How does a binder grip a helical surface where greasy side chains lie among charged ones? Covering hydrocarbon is generally favorable, but covering a charge costs it water, and something must compensate. Our target, a bacterial four helix bundle protein, poses this problem to an antibody Fv.

Target: MKENVIKGKSFEFAVRIINLYKYLNTNKKELILSKQILRSGTSIGANVEEAIAGQSKKDFVAKLSISLKEAKETHYWLRLLSRCEYIDEQMFNSIINDCDEIIVILTRILQTSRKNGN

Starting design: VH: EVTLKESGPALVKPTQTLTLTCTFSGFSLPLSNVYVGWIRQPPGKALEWLANIYASDTKVYNPSLKNRLTISKDTSKNQVVLTMTNMDPVDTATYYCARRISRSFSVWGQGTMVTVSS VL: DIQMTQSPSSLSASVGDRVTITCLASEDDPFFEAWYQQKPGKAPKLLIYAISSLASGVPSRFSGSGSGTDYTLTISSLQPEDFATYYCQQYFGLSFTFGGGTKVEIK

A model of the two together, with the target as the first chain:
Amino acid sequence: MKENVIKGKSFEFAVRIINLYKYLNTNKKELILSKQILRSGTSIGANVEEAIAGQSKKDFVAKLSISLKEAKETHYWLRLLSRCEYIDEQMFNSIINDCDEIIVILTRILQTSRKNGN
Amino acid sequence: EVTLKESGPALVKPTQTLTLTCTFSGFSLPLSNVYVGWIRQPPGKALEWLANIYASDTKVYNPSLKNRLTISKDTSKNQVVLTMTNMDPVDTATYYCARRISRSFSVWGQGTMVTVSS
Amino acid sequence: DIQMTQSPSSLSASVGDRVTITCLASEDDPFFEAWYQQKPGKAPKLLIYAISSLASGVPSRFSGSGSGTDYTLTISSLQPEDFATYYCQQYFGLSFTFGGGTKVEIK
């Protein structure tokens, strides 16, 4: 259940990040921070896919922990882009809320995985 | 622009279950962007966070109250519902719903006062 | 459990004064603190989010700063409409915690 939700949510988030990257390049001529957020934002889903494909609980936790770190990094880049006015408040609110939900989901899955490993 | 309004009983007896409804206007809640929390404030005291609900129906509760709280949404009615069981006079407060931006509460309802007494 | 210690609990100031309110968190979350203003009988209003970002429509005399566990809200020149109670808020471990509030009164 939670794994299916994070898989879908992280994929759609990556699509939004790619569109943000295109917007920053084309409309704002911002070429440096856009590459950073592209890498971190698309890595969330990539690490979720690797975690699900793994066969050990240890590997699953390790890969999801990386995904969570990438989500937190992406959250940082979004806040910077908003503060420096590369994205407006409406765009920021929409994307940051999705990012925050991904962080919550990943955190919950990791908390559950640690408890079940006891 | 989104506005929120709380509704529910003004008076509840001890041990009863409180049900509060947050009704949205401006944007439709069948949107994947439902990010709402509940906060309460006892008279003359500080704010206390109760629960959040996210777009994918992810729910987070204040750990000290989690066994008493249930949050849900009804997108067909543009509503978020909070249920709190086993009410006690110490639960007398103004109850607010608020829309989130990331980890802050950006748009608040006017609040509804709930008194718990015999 | 994260706890927020907000100080002072109340203060009196004159119009034009510089006012500083401090919030001390029990846990370090360097990216996530907010400030709210609440007038009597009204809902809170977001002033500052993400430590130092001004919410839409908030006057520039309000500013937020801080790092680690120490955070401040500053009102550079107090106005009559700024008499209110102010709350800090932190996010840690999926939980939201509010400070005890600071009541700002006219001298």

Every structure and effect on binding here is a computed estimate, not a measurement. H: and L: mark the binder's heavy and light chains, each numbered sequentially; target residues have no prefix. Each mutant is made from the best design so far, the template.

Problem. In CDR-H3, H:Ile101 rests on Phe92 and Asn93, and H:Arg103 forms a salt bridge with Asp100. Does H:Ile101→Val + H:Arg103→Phe lose or gain affinity?

Solution. It gains predicted affinity and becomes the template. H:Val101 keeps Asn93, while H:Phe103 covers Asp100, Ile103 and Val104 and makes a backbone hydrogen bond to Asp100. Nonpolar burial probably outweighs the lost salt bridge, though neither swap is isolated.

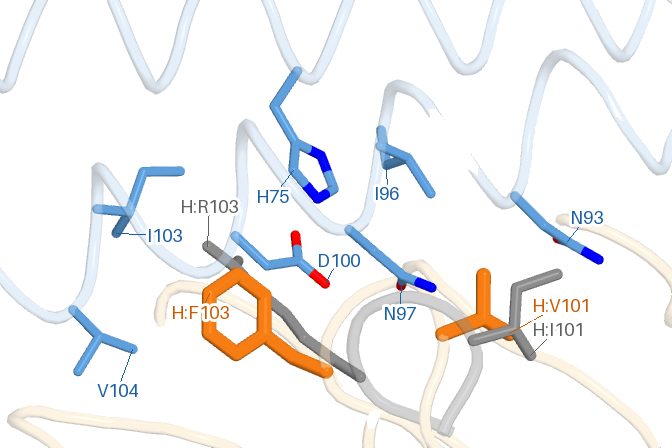
H:Ile101→Val + H:Arg103→Phe near Asn93, Asp100, Ile103 and Val104, with old side chains gray, new ones orange and target residues blue. Dashes in these pictures mark polar contacts in a single prediction; the text goes by what most predictions agree on, which may be fewer bonds.

Problem. H:Tyr35 in CDR-H1 touches Asn97 and hydrogen-bonds to Asp98; L:Phe32 in CDR-L1 lies against His75 and Arg79. Does H:Tyr35→Phe + L:Phe32→Glu reduce affinity?

Solution. Yes, it reduces modelled affinity. H:Phe35 keeps only Asn97, and L:Glu32 trades packing for a salt bridge with Arg79. That bridge may not repay the cost of dehydrating its charges.

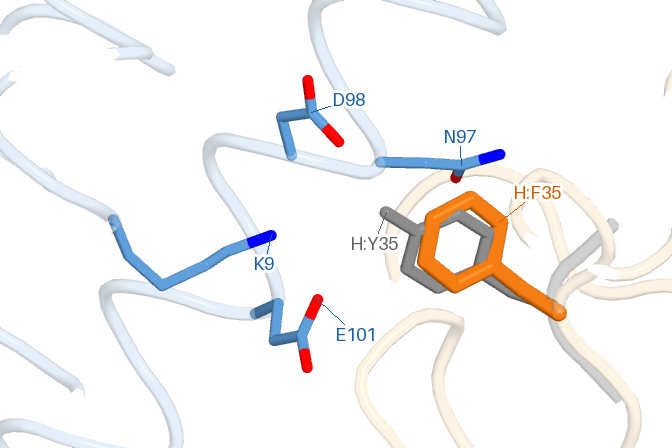
H:Tyr35→Phe beside Asn97 and Asp98.

Problem. H:Ala55 in CDR-H2 grazes Glu101, and the backbone of H:Ser102 in CDR-H3 hydrogen-bonds to Asp100. True or false: H:Ala55→Tyr + H:Ser102→Asn binds less tightly than the template?

Solution. True, it is predicted to bind far less tightly. H:Asn102 keeps the backbone bond, but H:Tyr55 finds no stable partner, and nearby H:Ser56 and H:Thr58 each lose a contact with Glu101. Added bulk may displace the loops.

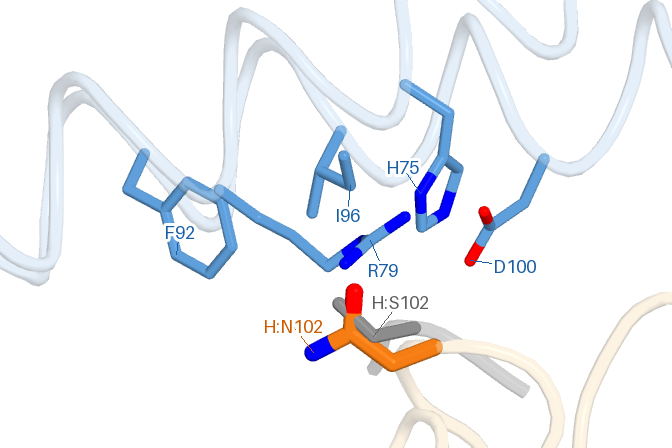
H:Ser102→Asn among His75, Ile96 and Asp100.

Problem. L:Phe32→Met replaces the ring lying on His75 and Arg79. Is that a gain, a loss or neutral?

Solution. Neutral, as computed, so the template stays. Methionine keeps His75, which neighboring L:Phe31 now also touches, perhaps offsetting the lost Arg79 contact.

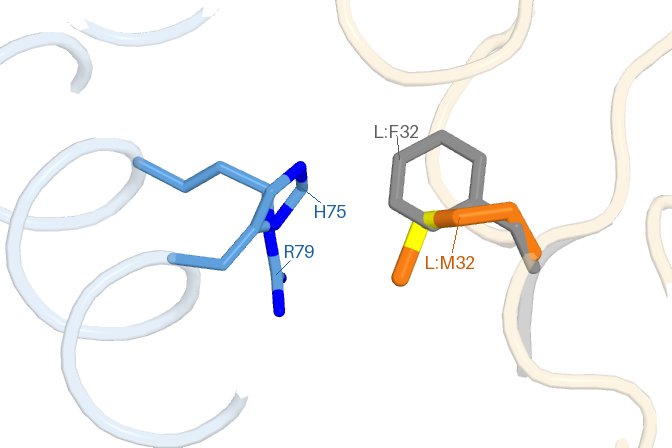
L:Phe32→Met beside His75 and Arg79.

Problem. The framework residue L:Tyr49 brushes Arg79 and Phe92. Does L:Tyr49→Phe make the binder stick better?

Solution. No, expected binding stays roughly where it was, and we keep tyrosine. Phenylalanine makes no lasting contact, suggesting that those light touches contribute little.

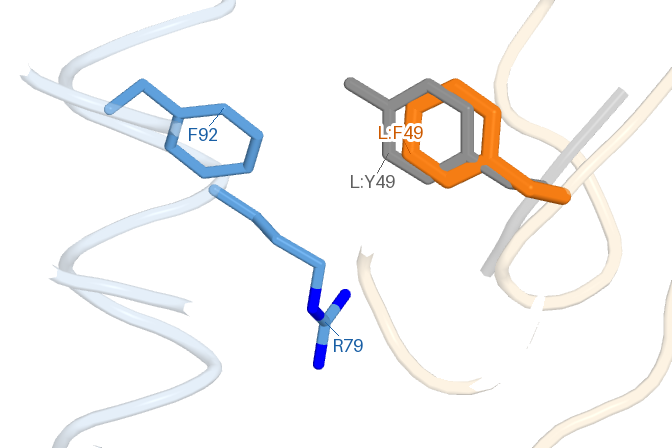
L:Tyr49→Phe near Arg79 and Phe92.

Problem. H:Tyr35→Thr shortens the side chain that reaches Asn97 and Asp98. Does this mutant lose or gain affinity?

Solution. Neither, by prediction, and the template stands. Threonine only skims Asn97 and loses the Asp98 hydrogen bond, which therefore seems dispensable. This casts suspicion on L:Glu32 in the earlier pair.

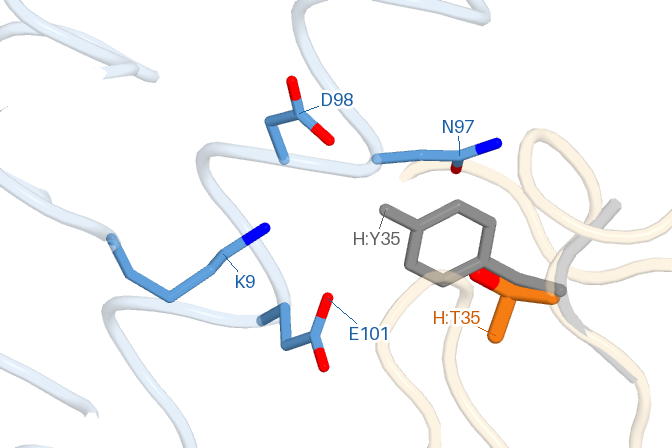
H:Tyr35→Thr near Asn97 and Asp98.

Problem. H:Phe103 covers Asp100, Ile103 and Val104. Does H:Phe103→Leu reduce affinity?

Solution. Yes, computed affinity falls. Leucine meets Ile96 and Asp100 but misses Ile103 and Val104, and L:Phe32 lets go of His75 and Arg79. Being greasy is apparently insufficient without the ring's reach and shape.

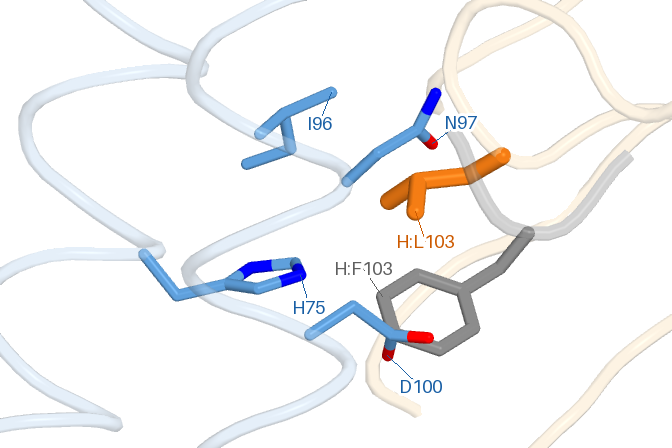
H:Phe103→Leu near Ile96 and Asp100, with the old binder overlaid on the new pose.

Problem. H:Tyr35→Phe + H:Phe103→Ala removes the hydroxyl facing Asp98 and the ring over Asp100, Ile103 and Val104. True or false: this mutant binds less tightly?

Solution. True, modelled binding is weaker. H:Phe35 still touches Asn97, but H:Ala103 holds nothing consistently. Since threonine is tolerated at H:35, the missing H:103 ring is the likelier cause.

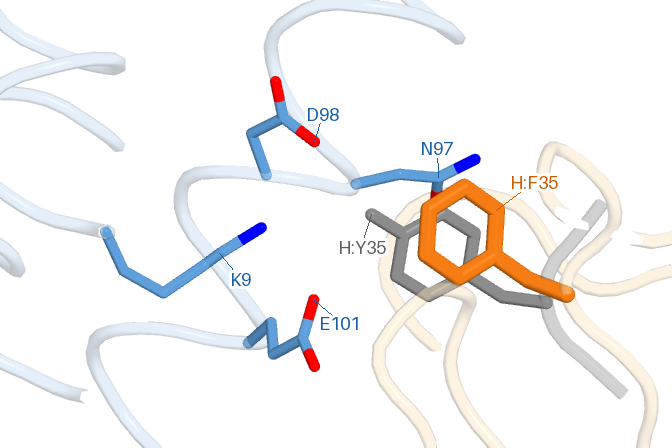
H:Tyr35→Phe with Asn97, Asp98 and Glu101.

Problem. H:Val60 in CDR-H2 just reaches Val104 and Arg108, while H:Ser102 holds Asp100 through its backbone. Is H:Val60→Leu + H:Ser102→Ala a gain, a loss or neutral?

Solution. A predicted gain, and both swaps enter the template. H:Leu60 settles on Val104, H:Ala102 preserves the backbone bond, and L:Tyr49 meets Phe92. Leucine's extra carbon plausibly closes a gap, although either swap could be responsible.

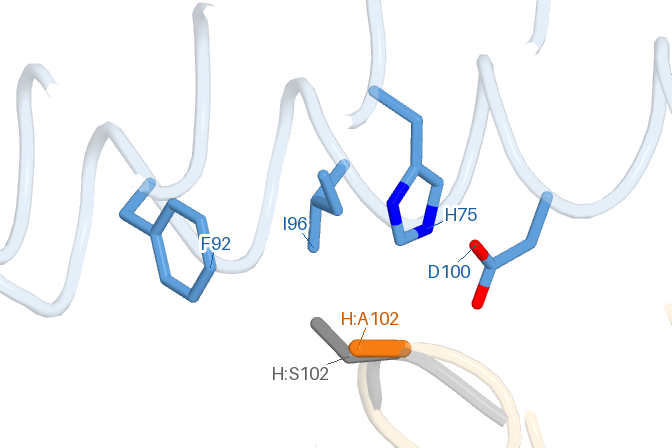
H:Ser102→Ala among His75, Phe92, Ile96 and Asp100.

Problem. H:Thr58 in CDR-H2 leans on Glu101 and hydrogen-bonds to it. In your view, does H:Thr58→Tyr make the binder stick better?

Solution. Yes, it improves predicted binding and is carried forward. Tyrosine lies across Val104 and Ile105, giving up Glu101, and the backbone bond from H:Lys59 to Arg108 also goes. Covering this nonpolar patch seems worth more than both hydrogen bonds.

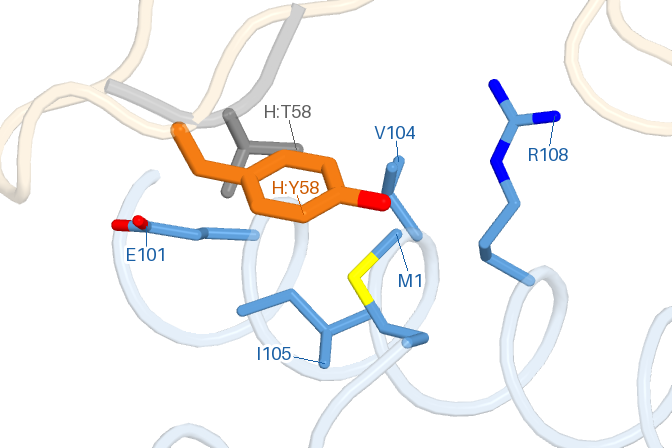
H:Thr58→Tyr near Glu101, Val104, Ile105 and Arg108.

Problem. H:Asn33 in CDR-H1 has no regular partner, and H:Tyr54 in CDR-H2 sits on Glu101 and Val104. Does H:Asn33→Lys + H:Tyr54→Phe lose or gain affinity?

Solution. It loses computed affinity. H:Phe54 keeps both contacts, H:Lys33 grazes Asn97, and H:Arg100 loses its backbone bond to Asn97 as H:Tyr35 gains a bond there. These small exchanges do not clearly explain the loss.

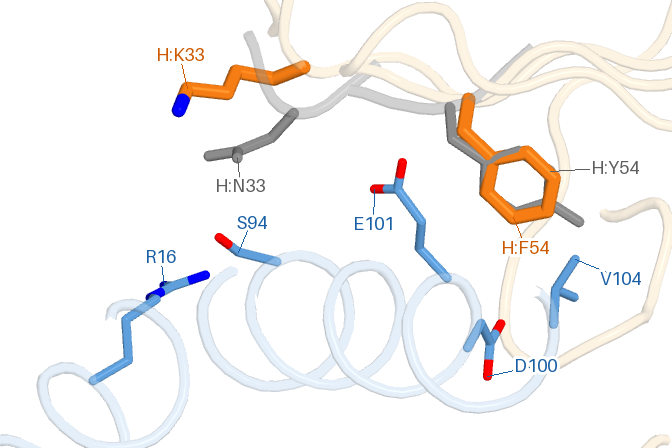
H:Asn33→Lys + H:Tyr54→Phe with Ser94, Glu101 and Val104.

Problem. L:Ser53 in CDR-L2 makes no persistent contact, whereas H:Phe103 spans Asp100, Ile103 and Val104. Does H:Phe103→Leu + L:Ser53→Asp reduce affinity?

Solution. Yes, predicted affinity drops sharply. L:Asp53 forms salt bridges with Arg79 and Arg83, but H:Leu103 keeps only Asp100. The new charge pairs apparently cannot replace the ring's packing, and may carry a cost of their own.

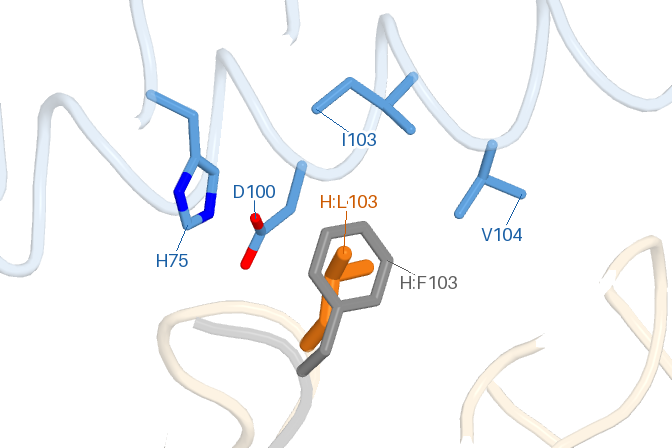
H:Phe103→Leu beside Asp100, Ile103 and Val104.

Problem. H:Ala55→Tyr, now alone, enlarges a residue that skims Glu101. True or false: this mutant binds less tightly than the template?

Solution. True, it is expected to bind less tightly. Tyrosine merely brushes Lys9 and Glu101, and H:Val101 loses a contact it has in this template, with Phe92. The ring probably adds bulk without finding a useful surface.

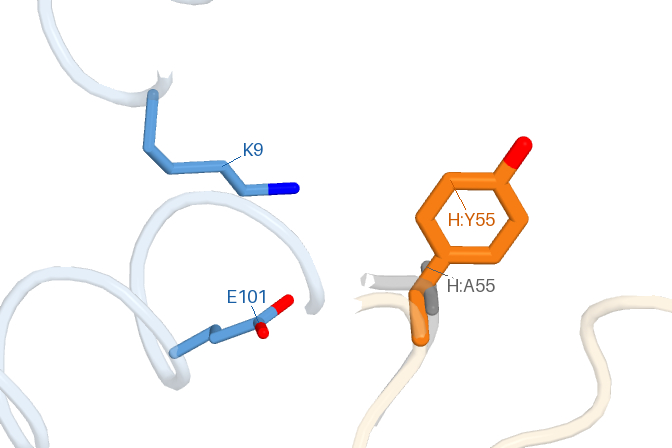
H:Ala55→Tyr near Lys9 and Glu101.

Problem. L:Phe31 in CDR-L1 rests against Lys72 and Ile103. Would you label L:Phe31→Tyr gain, loss or neutral?

Solution. Neutral in the prediction, leaving the template unchanged. Tyrosine keeps both contacts, so the ring presumably does the work.

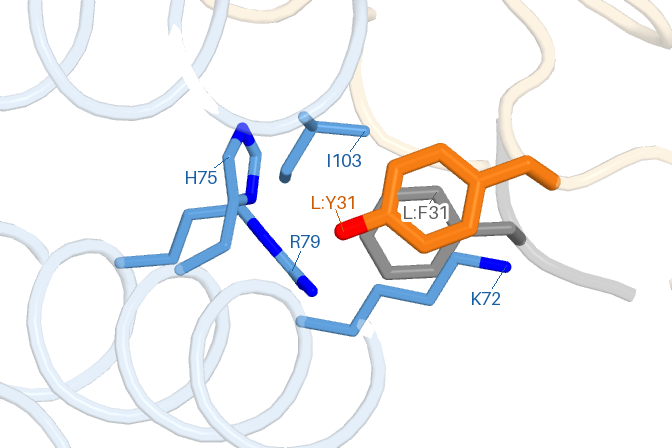
L:Phe31→Tyr beside Lys72 and Ile103.

Problem. In this template, L:Phe32 lies only on His75. Does L:Phe32→Ile make the binder stick better?

Solution. No, modelled binding is about the same, and phenylalanine stays. Isoleucine scarcely reaches His75, but H:Phe103 picks up that contact, which may compensate.

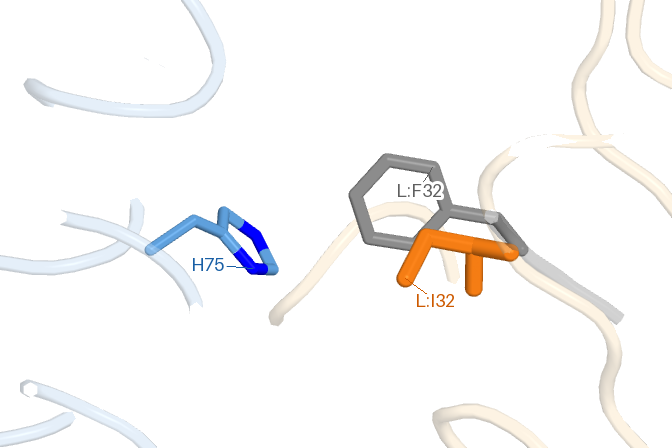
L:Phe32→Ile beside His75.

The best design carries H:Thr58→Tyr + H:Val60→Leu + H:Ile101→Val + H:Ser102→Ala + H:Arg103→Phe. It is predicted to bind far better than the start, with a confidently modelled interface.

Final design: VH: EVTLKESGPALVKPTQTLTLTCTFSGFSLPLSNVYVGWIRQPPGKALEWLANIYASDYKLYNPSLKNRLTISKDTSKNQVVLTMTNMDPVDTATYYCARRVAFSFSVWGQGTMVTVSS VL: DIQMTQSPSSLSASVGDRVTITCLASEDDPFFEAWYQQKPGKAPKLLIYAISSLASGVPSRFSGSGSGTDYTLTISSLQPEDFATYYCQQYFGLSFTFGGGTKVEIK

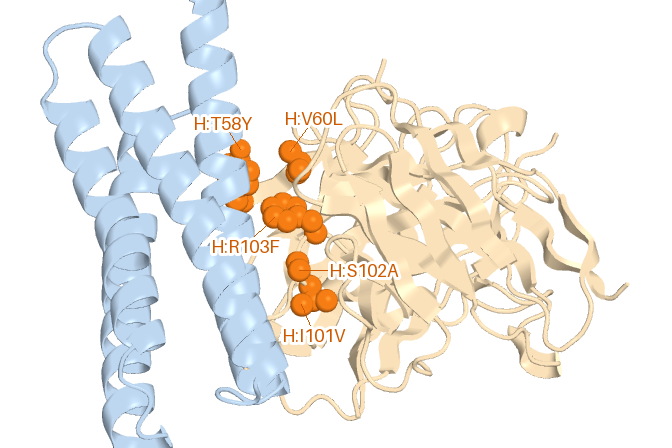
The final complex, with the target pale blue, the binder pale orange and the changed side chains as orange spheres.

What, then, does this target want? The predictions favor covering Ile103, Val104 and Ile105 with large, mostly nonpolar side chains: phenylalanine at H:103, tyrosine at H:58 and, tested only alongside H:Ala102, leucine at H:60. Rings at H:54 and L:31 border this patch. Small H:Val101 and H:Ala102 fit the favored CDR-H3, whose backbone hydrogen-bonds to Asn97 and Asp100, while H:Ser56 holds Glu101. There is latitude for threonine at H:35, tyrosine at L:31, methionine or isoleucine at L:32, and phenylalanine at L:49.

The predictions disfavor shrinking H:Phe103 or putting tyrosine at H:55. They also disfavor the paired swaps that surrender packing while adding salt bridges to the target's arginines, so preserve nonpolar coverage before pursuing charges.